# An Arginine and Its Neighbors: A Minibinder Against Lsr2

An arginine stood out from an alanine-rich helix of the target, the Lsr2 protein of Actinomycetes, offering a charged tip for an acid and a hydrocarbon stem for a nonpolar partner. Nearby lay leucines, further arginines and an acidic loop. All structures and binding effects described here were computed predictions, not experimental findings.

Target sequence: MTSTFHNEIKLGEVNYRLSATTDSDESMVLDLLGSLDSGEVVADGRLRLPVEGGTTIGKLLARVLGAHTRLRSRASRHANANQPWTESLDTELRTTWLTPTDAPSPTLIRSLADDMQRSPTAIRARLARVGCDPDVPGRELSATAAVLLGGKSGATQGKT

Starting binder, 83 residues: SLVDLLNPQELEAFYDEEYLMKLEIIKQREQMEKEGKATPEGIEKMKRRVKKQFGKAFKKEMKEDFGFDIPEDEEVPFDTRLN

Co-folded model of the target and the binder:
């Protein structure tokens, strides 16, 4: 069976057109074309996939491309967006969070994001990764939450 | 794989929203346990609701900050499984 799907979106100045054609019962071909309003082609690509599993690959592509776009398009707005977290930064996050304060979580997160030049989402996620509850200043994650997020407490460590 | 195209910092950030979603699931499950509502069916329903909530927020961020429209009926494939 042969079928064709088309979709078109505009991102910034680029019009992207995606076509999907089933060549056979077992494979699908995706064609991507990105062009400016002038007609200049600035992106193209061709991908052959097994028909089975196409939904899974599509979800993976959406997540990878979405993350990449988010990180790369916002780099100039957050000077440290693509920089590694260090032990000293983790210590600073943890120490700041666990120091008693009356400030509400969103206020403290915004201050940390500005100070460290990271997005609020990155601050919240890293707080959790260093054992802090990002919703409650001054509070550690519960032992149960730490285990469920990262593996068994004190026994086996999963990859992060 | 396609995930291998990300450097380590990008890979961590790729999982930031999912990590925070999992934390929210854990917190809501704990509250449901206190209220006696933590049945398997209730937990699965809560997981779907939280997943949809985080997916909607992600789509809004992608549109507002990057101009990338993800259709309303397209589900963001966050993984709701816990360790």
């Amino acid at each position: 069976m042969t079928s064709t799907f088309h979709n078109e979106i505009k991102l910034g100045e680029v019009n992207y057109r995606l076509s999907a054609t089933t060549d056979s019962d077992e494979s699908m071909v995706l064609d991507l074309l990105g062009s400016l309003d002038s007609g200049e082609v600035v992106a193209d690509g061709r991908l052959r996939l097994p028909v089975e599993g196409g939904t899974t690959i599509g979800k993976l592509l959406a997540r990878v491309l979405g993350a990449h776009t988010r990180l790369r398009s916002r780099a100039s707005r957050h000077a440290n967006a693509n920089q590694p977290w260090t032990e000293s930064l983790d210590t600073e996050l943890r120490t700041t969070w666990l120091t008693p304060t009356d400030a509400p979580s969103p206020t403290l997160i915004r201050s940390l994001a500005d100070d460290m030049q990271r997005s609020p989402t990155a601050i919240r996620a890293r707080l959790a990764r260093v054992g802090c509850d990002p919703d409650v200043p001054g509070r550690e994650l519960s032992a149960t939450a730490a285990v469920l997020l990262g593996g068994k407490s004190g026994a086996t460590q999963g990859k992060t | 794989s396609l995930v291998d195209l990300l450097n380590p910092q990008e890979l961590e950030a790729f999982y930031d929203e999912e990590y925070l979603m999992k934390l929210e699931i854990i917190k809501q499950r704990e509250q449901m346990e206190k209220e006696g509502k933590a049945t398997p069916e209730g937990i699965e329903k809560m997981k779907r609701r939280v997943k949809k909530q985080f997916g909607k927020a992600f789509k809004k961020e992608m549109k507002e900050d990057f101009g990338f429209d993800i259709p309303e009926d397209e589900e963001v494939p966050f993984d709701t499984r816990l360790n």

Each round made several swaps in the binder and compared the result with the running best, initially the starting design.

## The first helix and its leading loop

Round 1 changed Leu6 to Val in the leading loop, Phe14 to Ile and Asp16 to Gln in the first helix, and Glu61 to Thr in the second. In terms of predicted binding, this was neither a gain nor a loss. Ile14 gave up the ring's contacts with target Arg63, Val64 and Ala67, and the neutral Gln16 and Thr61 lost salt bridges to target Arg129 and Arg70. In a shifted pose, Val6 reached target Ala67 and binder Glu10 took over Arg70, perhaps compensating. The starting design stayed.

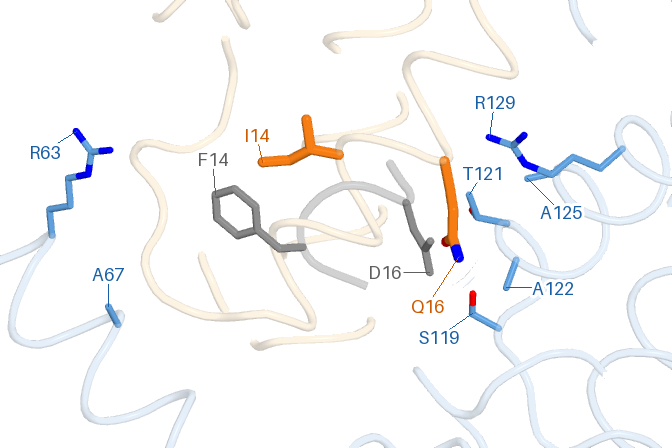
Asp16 to Gln and Phe14 to Ile near target Arg63, Ala67, Ala125 and Arg129, with old side chains gray, new ones orange and target residues blue. In every panel, a dashed line is a polar contact in that particular model; only those that persist from model to model count as bonds in the text.

Round 2 changed Phe14 to Leu and Ile26 to Val, both in the first helix. In their presence, predicted binding appeared greatly enhanced, and this design became the running best. The pose shifted, Leu14 had no lasting target contact, and Val26 kept target Ala145 and Leu148 but lost Leu149. These losses did not explain the gain, and neither swap could be credited alone.

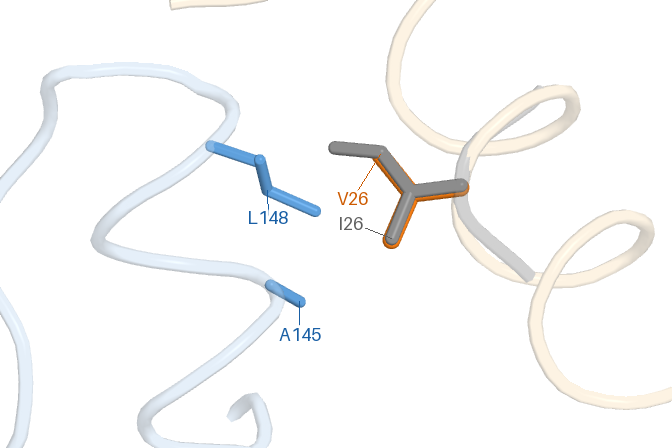
Ile26 to Val beside target Ala145 and Leu148, with the old binder superimposed on the new pose.

Round 3 changed Leu5 to Glu in the leading loop and Glu10 to Asp in the first helix. When these were modeled, the complex was strongly destabilized. Leu5 had grazed target Thr56, Leu60 and Arg63, whereas Glu5 found no partner. Asp10, a methylene shorter than Glu, lost the salt bridge to target Arg63 as the pose moved, suggesting that reach mattered as well as charge.

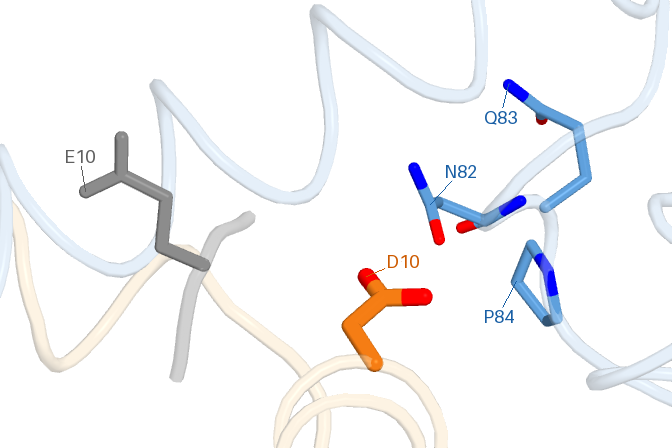
Glu10 to Asp near target Asn82, Gln83 and Pro84, with the old binder superimposed on the new pose.

Round 4 changed Leu5 to Thr and, in the first helix, Tyr15 to Asp. Introducing them was predicted to leave binding intact, and the running best stood. Thr5 settled against target Arg63, and Asp15 formed a salt bridge with target Arg129, which the tyrosine had only brushed. Exposed ion pairs often barely repay the cost of shedding water, which may be why nothing was gained.

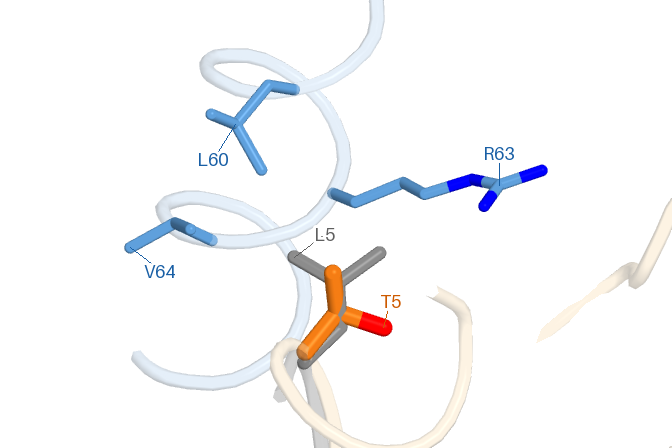
Leu5 to Thr beside target Leu60, Arg63 and Val64, with the old binder superimposed on the new pose.

## Around target Arg129 and at the margins

Round 5 changed Tyr19 to Asp and Val26 to Gly in the first helix. Following these swaps, the target was predicted to be bound far worse, and the binder could not be placed reliably. Tyr19 had lain against target Ala128, Arg129 and Leu149, and Val26 against Ala145 and Leu148. Both swaps removed nonpolar surface, and glycine also tends to loosen helices, so either could have been responsible.

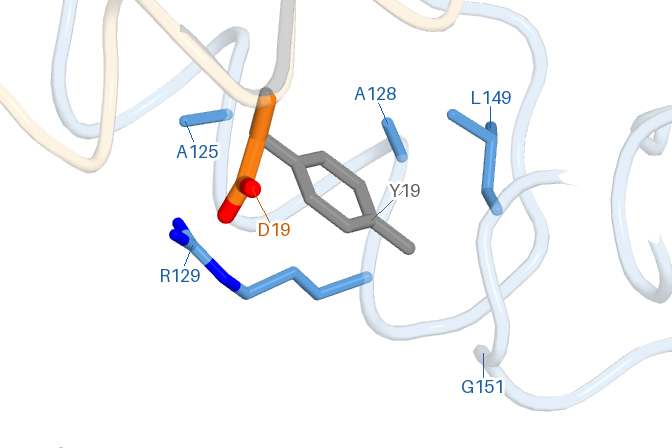
Tyr19 to Asp near target Ala128, Arg129 and Leu149, with the variant superimposed on the earlier pose.

Round 6 changed Leu5 to Trp and, in the second helix, Met62 to Gln. For predicted binding, this was a large step backward. Neither new side chain held the target, and Met62 had not done so in the running best either. The pose shifted, and the binder's terminal Asn83 lost its backbone hydrogen bond to target Leu148, so the harm may have been indirect.

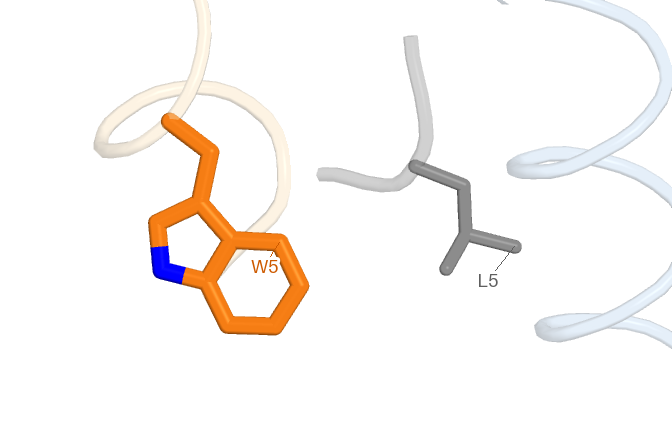
Leu5 to Trp, with the old binder superimposed on the new pose and no target residue near enough to draw.

Round 7 changed Gln9 to Asp, Asp16 to Glu and Tyr19 to Arg in the first helix, and Arg49 to Lys in the second. With these present, predicted binding appeared greatly diminished. Arg19 replaced the ring's packing with a positive charge close to target Arg129, while Glu16 failed to keep the salt bridge to that residue. Repulsion and lost packing were plausible causes. Asp9 met target Asn82 in the shifted pose, and position 49 stayed clear of the target.

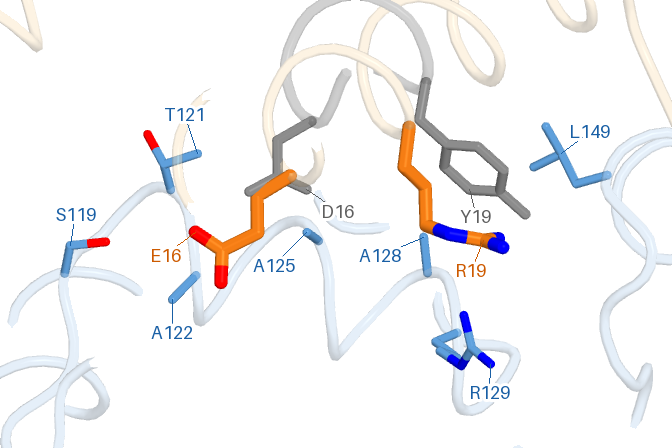
Tyr19 to Arg and Asp16 to Glu near target Ala125, Ala128, Arg129 and Leu149.

Round 8 changed Leu6 to Ala and, in the first helix, Glu12 to Lys, Asp16 to Ala and Glu17 to Asp. When these were modeled, the complex was much less stable. Ala16 lost the bridge to target Arg129 and most of its contact with Ala125, while the other positions had little or no contact before or after. Since the bridge had been lost without net harm in round 1, reduced packing or the added positive charge near an arginine-rich surface may have contributed.

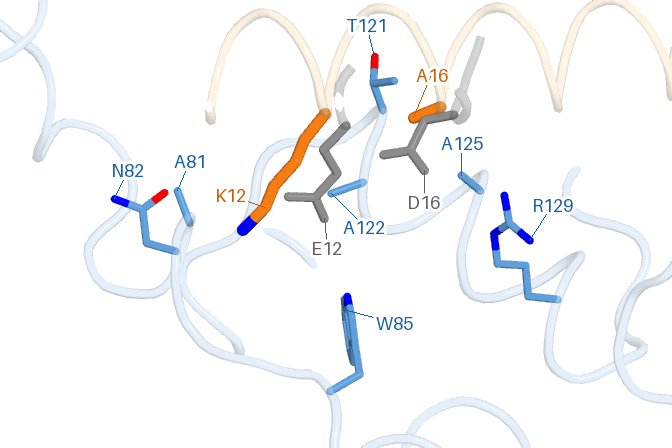
Asp16 to Ala and Glu12 to Lys near target Asn82, Trp85, Ala125 and Arg129.

## The leucine patch and acidic loop

Round 9 changed Leu5 to Tyr, Tyr15 to Trp, Lys27 to Tyr and Asn83 to Val. Introducing them was predicted to lower binding sharply, and no dependable pose emerged. Lys27, in the first helix, had paired with target Asp133 and Asp135, which tyrosine could not do. Asn83 had rested against target Leu148 and hydrogen-bonded to the backbone there and at Val147. Positions 5 and 15 had made only glancing contacts, but the loss could not be apportioned.

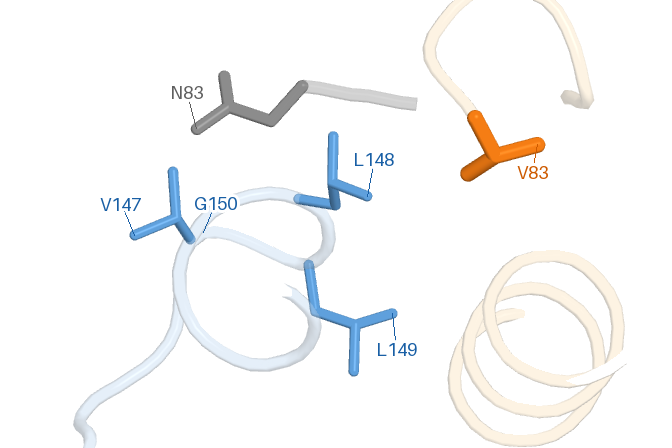
Asn83 to Val near target Val147, Leu148 and Leu149, with the variant superimposed on the earlier pose.

Round 10 changed Gln9 to His, Leu20 to Tyr and Leu23 to Val in the first helix, and Phe68 to Ile in the trailing loop. The target was then predicted to be bound far worse than by the running best. Leu23 had nestled among target Pro134, Leu141 and Leu149, but the shorter Val kept only Leu141. Tyr20 spread beyond target Arg124 and Ala125 to Ala128 and Pro134, possibly displacing the helix. In the altered pose, His9 met target Asn82 and Pro84, and position 68 moved from target Arg63 to Leu71.

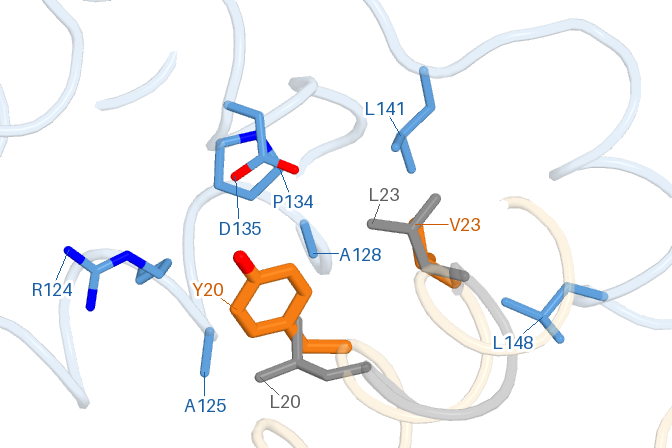
Leu20 to Tyr and Leu23 to Val near target Arg124, Ala125, Pro134 and Leu141.

Round 11 changed Lys27 to Asn and, in the trailing loop, Pro71 to Trp. In terms of predicted binding, this was a step backward. Short, neutral Asn27 lost the salt bridges to target Asp133 and Asp135. Trp71 gained contact with target Lys59, but apparently too little to replace a long cation facing an acidic loop.

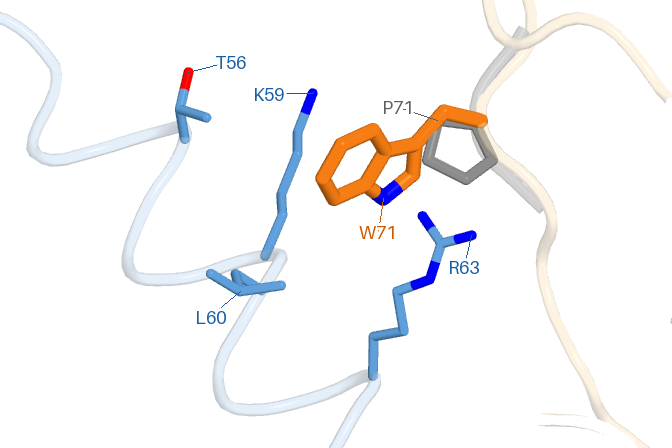
Pro71 to Trp near target Thr56, Lys59, Leu60 and Arg63, with the old binder superimposed on the new pose.

Round 12 changed Leu5 to Ser and Leu23 to Val. In their presence, predicted binding appeared diminished. Ser5 made no steady contact, the pose shifted, and Val23 kept target Leu149 while losing Pro134 and Leu141. As in round 10, valine seemed too short to span this nonpolar patch, although it was never tested alone.

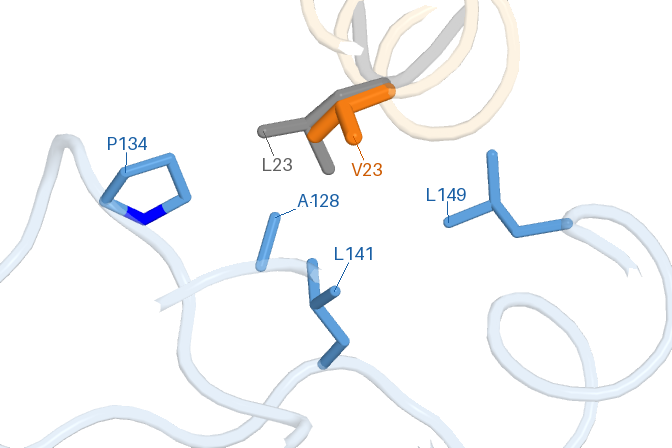
Leu23 to Val near target Pro134, Leu141 and Leu149, with the old binder superimposed on the new pose.

## The target's helical faces

Round 13 changed Leu6 to Tyr, Leu20 to Asn, Glu30 to Leu and Leu82 to Ile. When these were modeled, the complex was essentially unaffected, and the swaps were not kept. Asn20, similar in size to leucine, preserved the packing against target Arg124 and Ala125 and added hydrogen bonds to the backbone of Thr121 and Ala125. Further along the first helix, Leu30 covered target Thr144, Ala145 and Leu148. In the loops, Tyr6 found no partner and Ile82 only skimmed target Leu148.

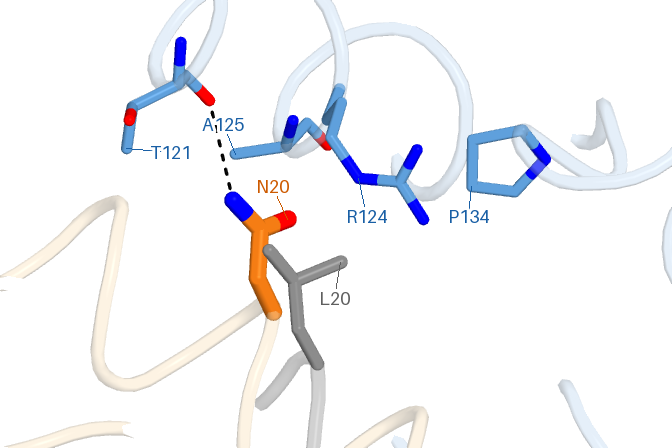
Leu20 to Asn beside target Thr121, Arg124, Ala125 and Pro134.

Round 14 changed Leu5 to Thr and Asn7 to Thr in the leading loop, and Phe54 to Tyr and Asp65 to Glu in the second helix. Introducing them left predicted binding about level, so the running best remained. Thr5 again met target Arg63, Thr7 lay against target Ala67 and Leu71, and Glu65 hydrogen-bonded to target His78. Position 54 made no lasting contact. Added contacts at the margin again brought no net benefit.

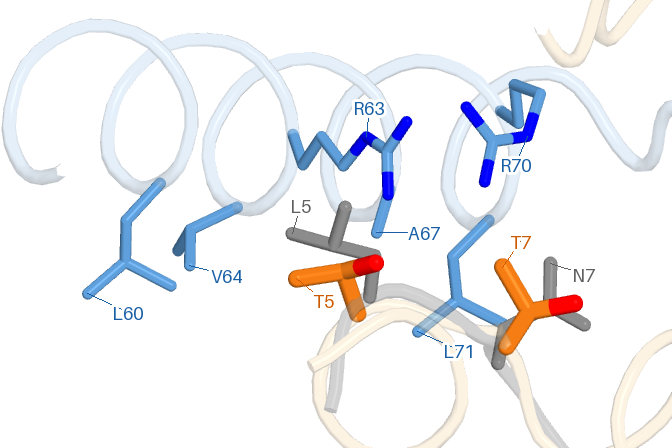
Leu5 to Thr and Asn7 to Thr near target Arg63, Ala67 and Leu71, with the old binder superimposed on the new pose.

Round 15 changed Leu20 to Ala and Leu82 to Ile. Following these swaps, the target was predicted to be bound far worse. Ala20 lost hold of target Arg124 and Ala125, and the pose shifted. Ile82 touched target Leu148 and had been tolerated in round 13, so the likelier cause was the space left by shrinking position 20 to a methyl group.

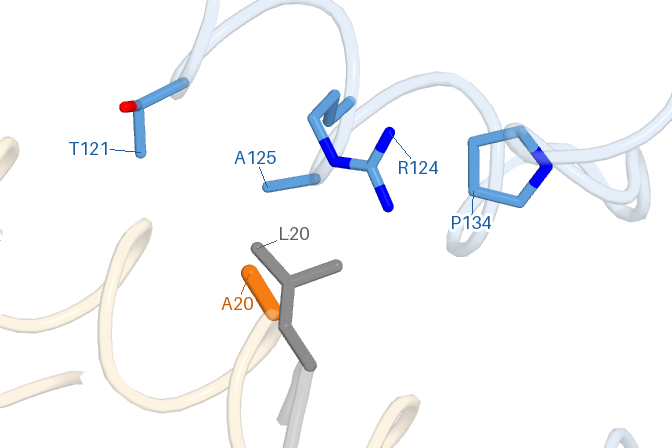
Leu20 to Ala near target Thr121, Arg124, Ala125 and Pro134.

Round 16 changed Asn7 to Ser, Glu17 to Phe, Val26 to Ile and Glu64 to Ser. In terms of predicted binding, this was an improvement, and it became the running best. Phe17 laid its ring against target Thr121, which Glu had merely grazed, and Ile26 regained target Leu149 with its extra carbon. Ser7 met target Leu71. In the second helix, Ser64 made a backbone hydrogen bond to target Arg77, which also paired with binder Asp65. Fuller nonpolar coverage probably helped, but no swap was isolated.

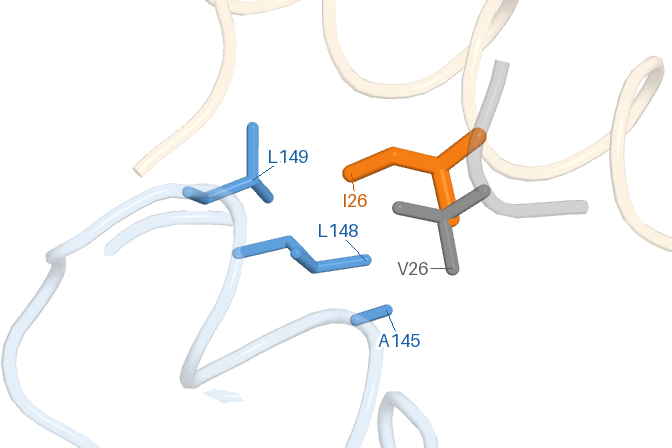
Val26 to Ile beside target Ala145, Leu148 and Leu149.

Round 17 changed Glu12 to Gln, Asp16 to Glu, Tyr19 to Phe and Ile26 to Ala. With these present, predicted binding appeared diminished. Gln12 kept the hydrogen bond to the backbone of target Asn82, and Phe19 kept the tyrosine's contacts. Glu16, however, again missed target Arg129, and Ala26 lost target Ala145 and Leu149, making these the likelier causes.

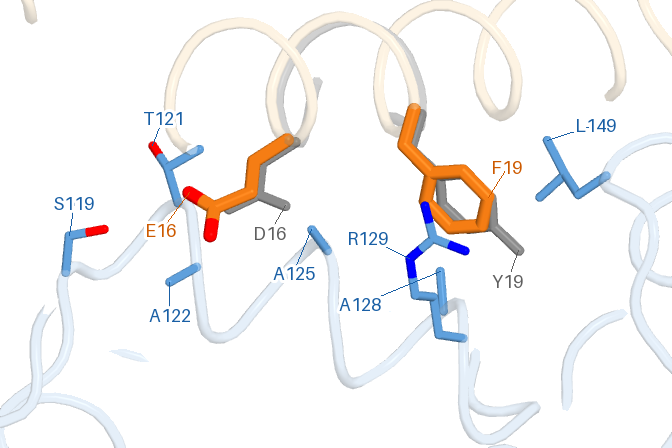
Tyr19 to Phe and Asp16 to Glu near target Ala125, Ala128, Arg129 and Leu149.

Round 18 changed Tyr19 to Arg and, in the trailing loop, Glu74 to Asp. When these were modeled, the complex was strongly destabilized. Asp74 preserved the salt bridge to target Arg63. Arg19 still touched target Arg129 and Leu149 but lost Ala128, and binder links to target Asn82 and Arg77 disappeared. As in round 7, a flexible cation seemed a poor substitute for a ring beside an arginine.

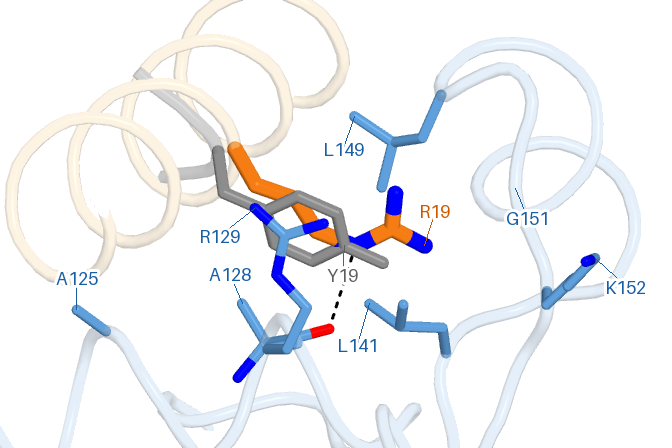
Tyr19 to Arg near target Ala128, Arg129 and Leu149.

## The whole interface

The best design was that of round 16, predicted to bind far better than the start, with a confidently modeled interface. It carried Asn7 to Ser, Phe14 to Leu, Glu17 to Phe and Glu64 to Ser, while position 26 had returned to Ile.

Final binder: SLVDLLSPQELEALYDFEYLMKLEIIKQREQMEKEGKATPEGIEKMKRRVKKQFGKAFKKEMKSDFGFDIPEDEEVPFDTRLN

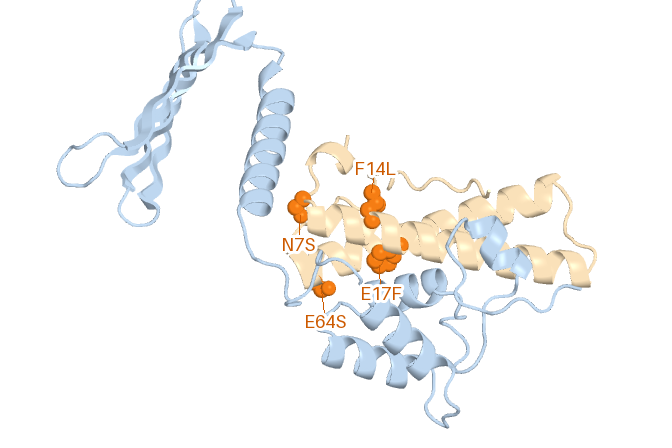
The final complex, with the target pale blue, the binder pale orange and side chains that differ from the start shown as orange spheres.

The predictions favored an interface carried by the binder's first helix, though the evidence came from combined swaps. Position 19 suited an aromatic ring against target Ala128, Arg129 and Leu149, and position 20 a medium side chain, Leu or Asn, against Arg124 and Ala125. Leu23 and a branched Ile or Val at 26 covered the target's leucine patch. Lys27 paired with target Asp133 and Asp135, and Asp16 with Arg129, though that bridge was not always essential. The best design also placed Phe17 on target Thr121 and Asn83 against Leu148.

The predictions disfavored designs with a charge at 19, Ala or Tyr at 20, Val at 23, Ala or Gly at 26, or no cation at 27. Extra contacts at the margins offered little on their own.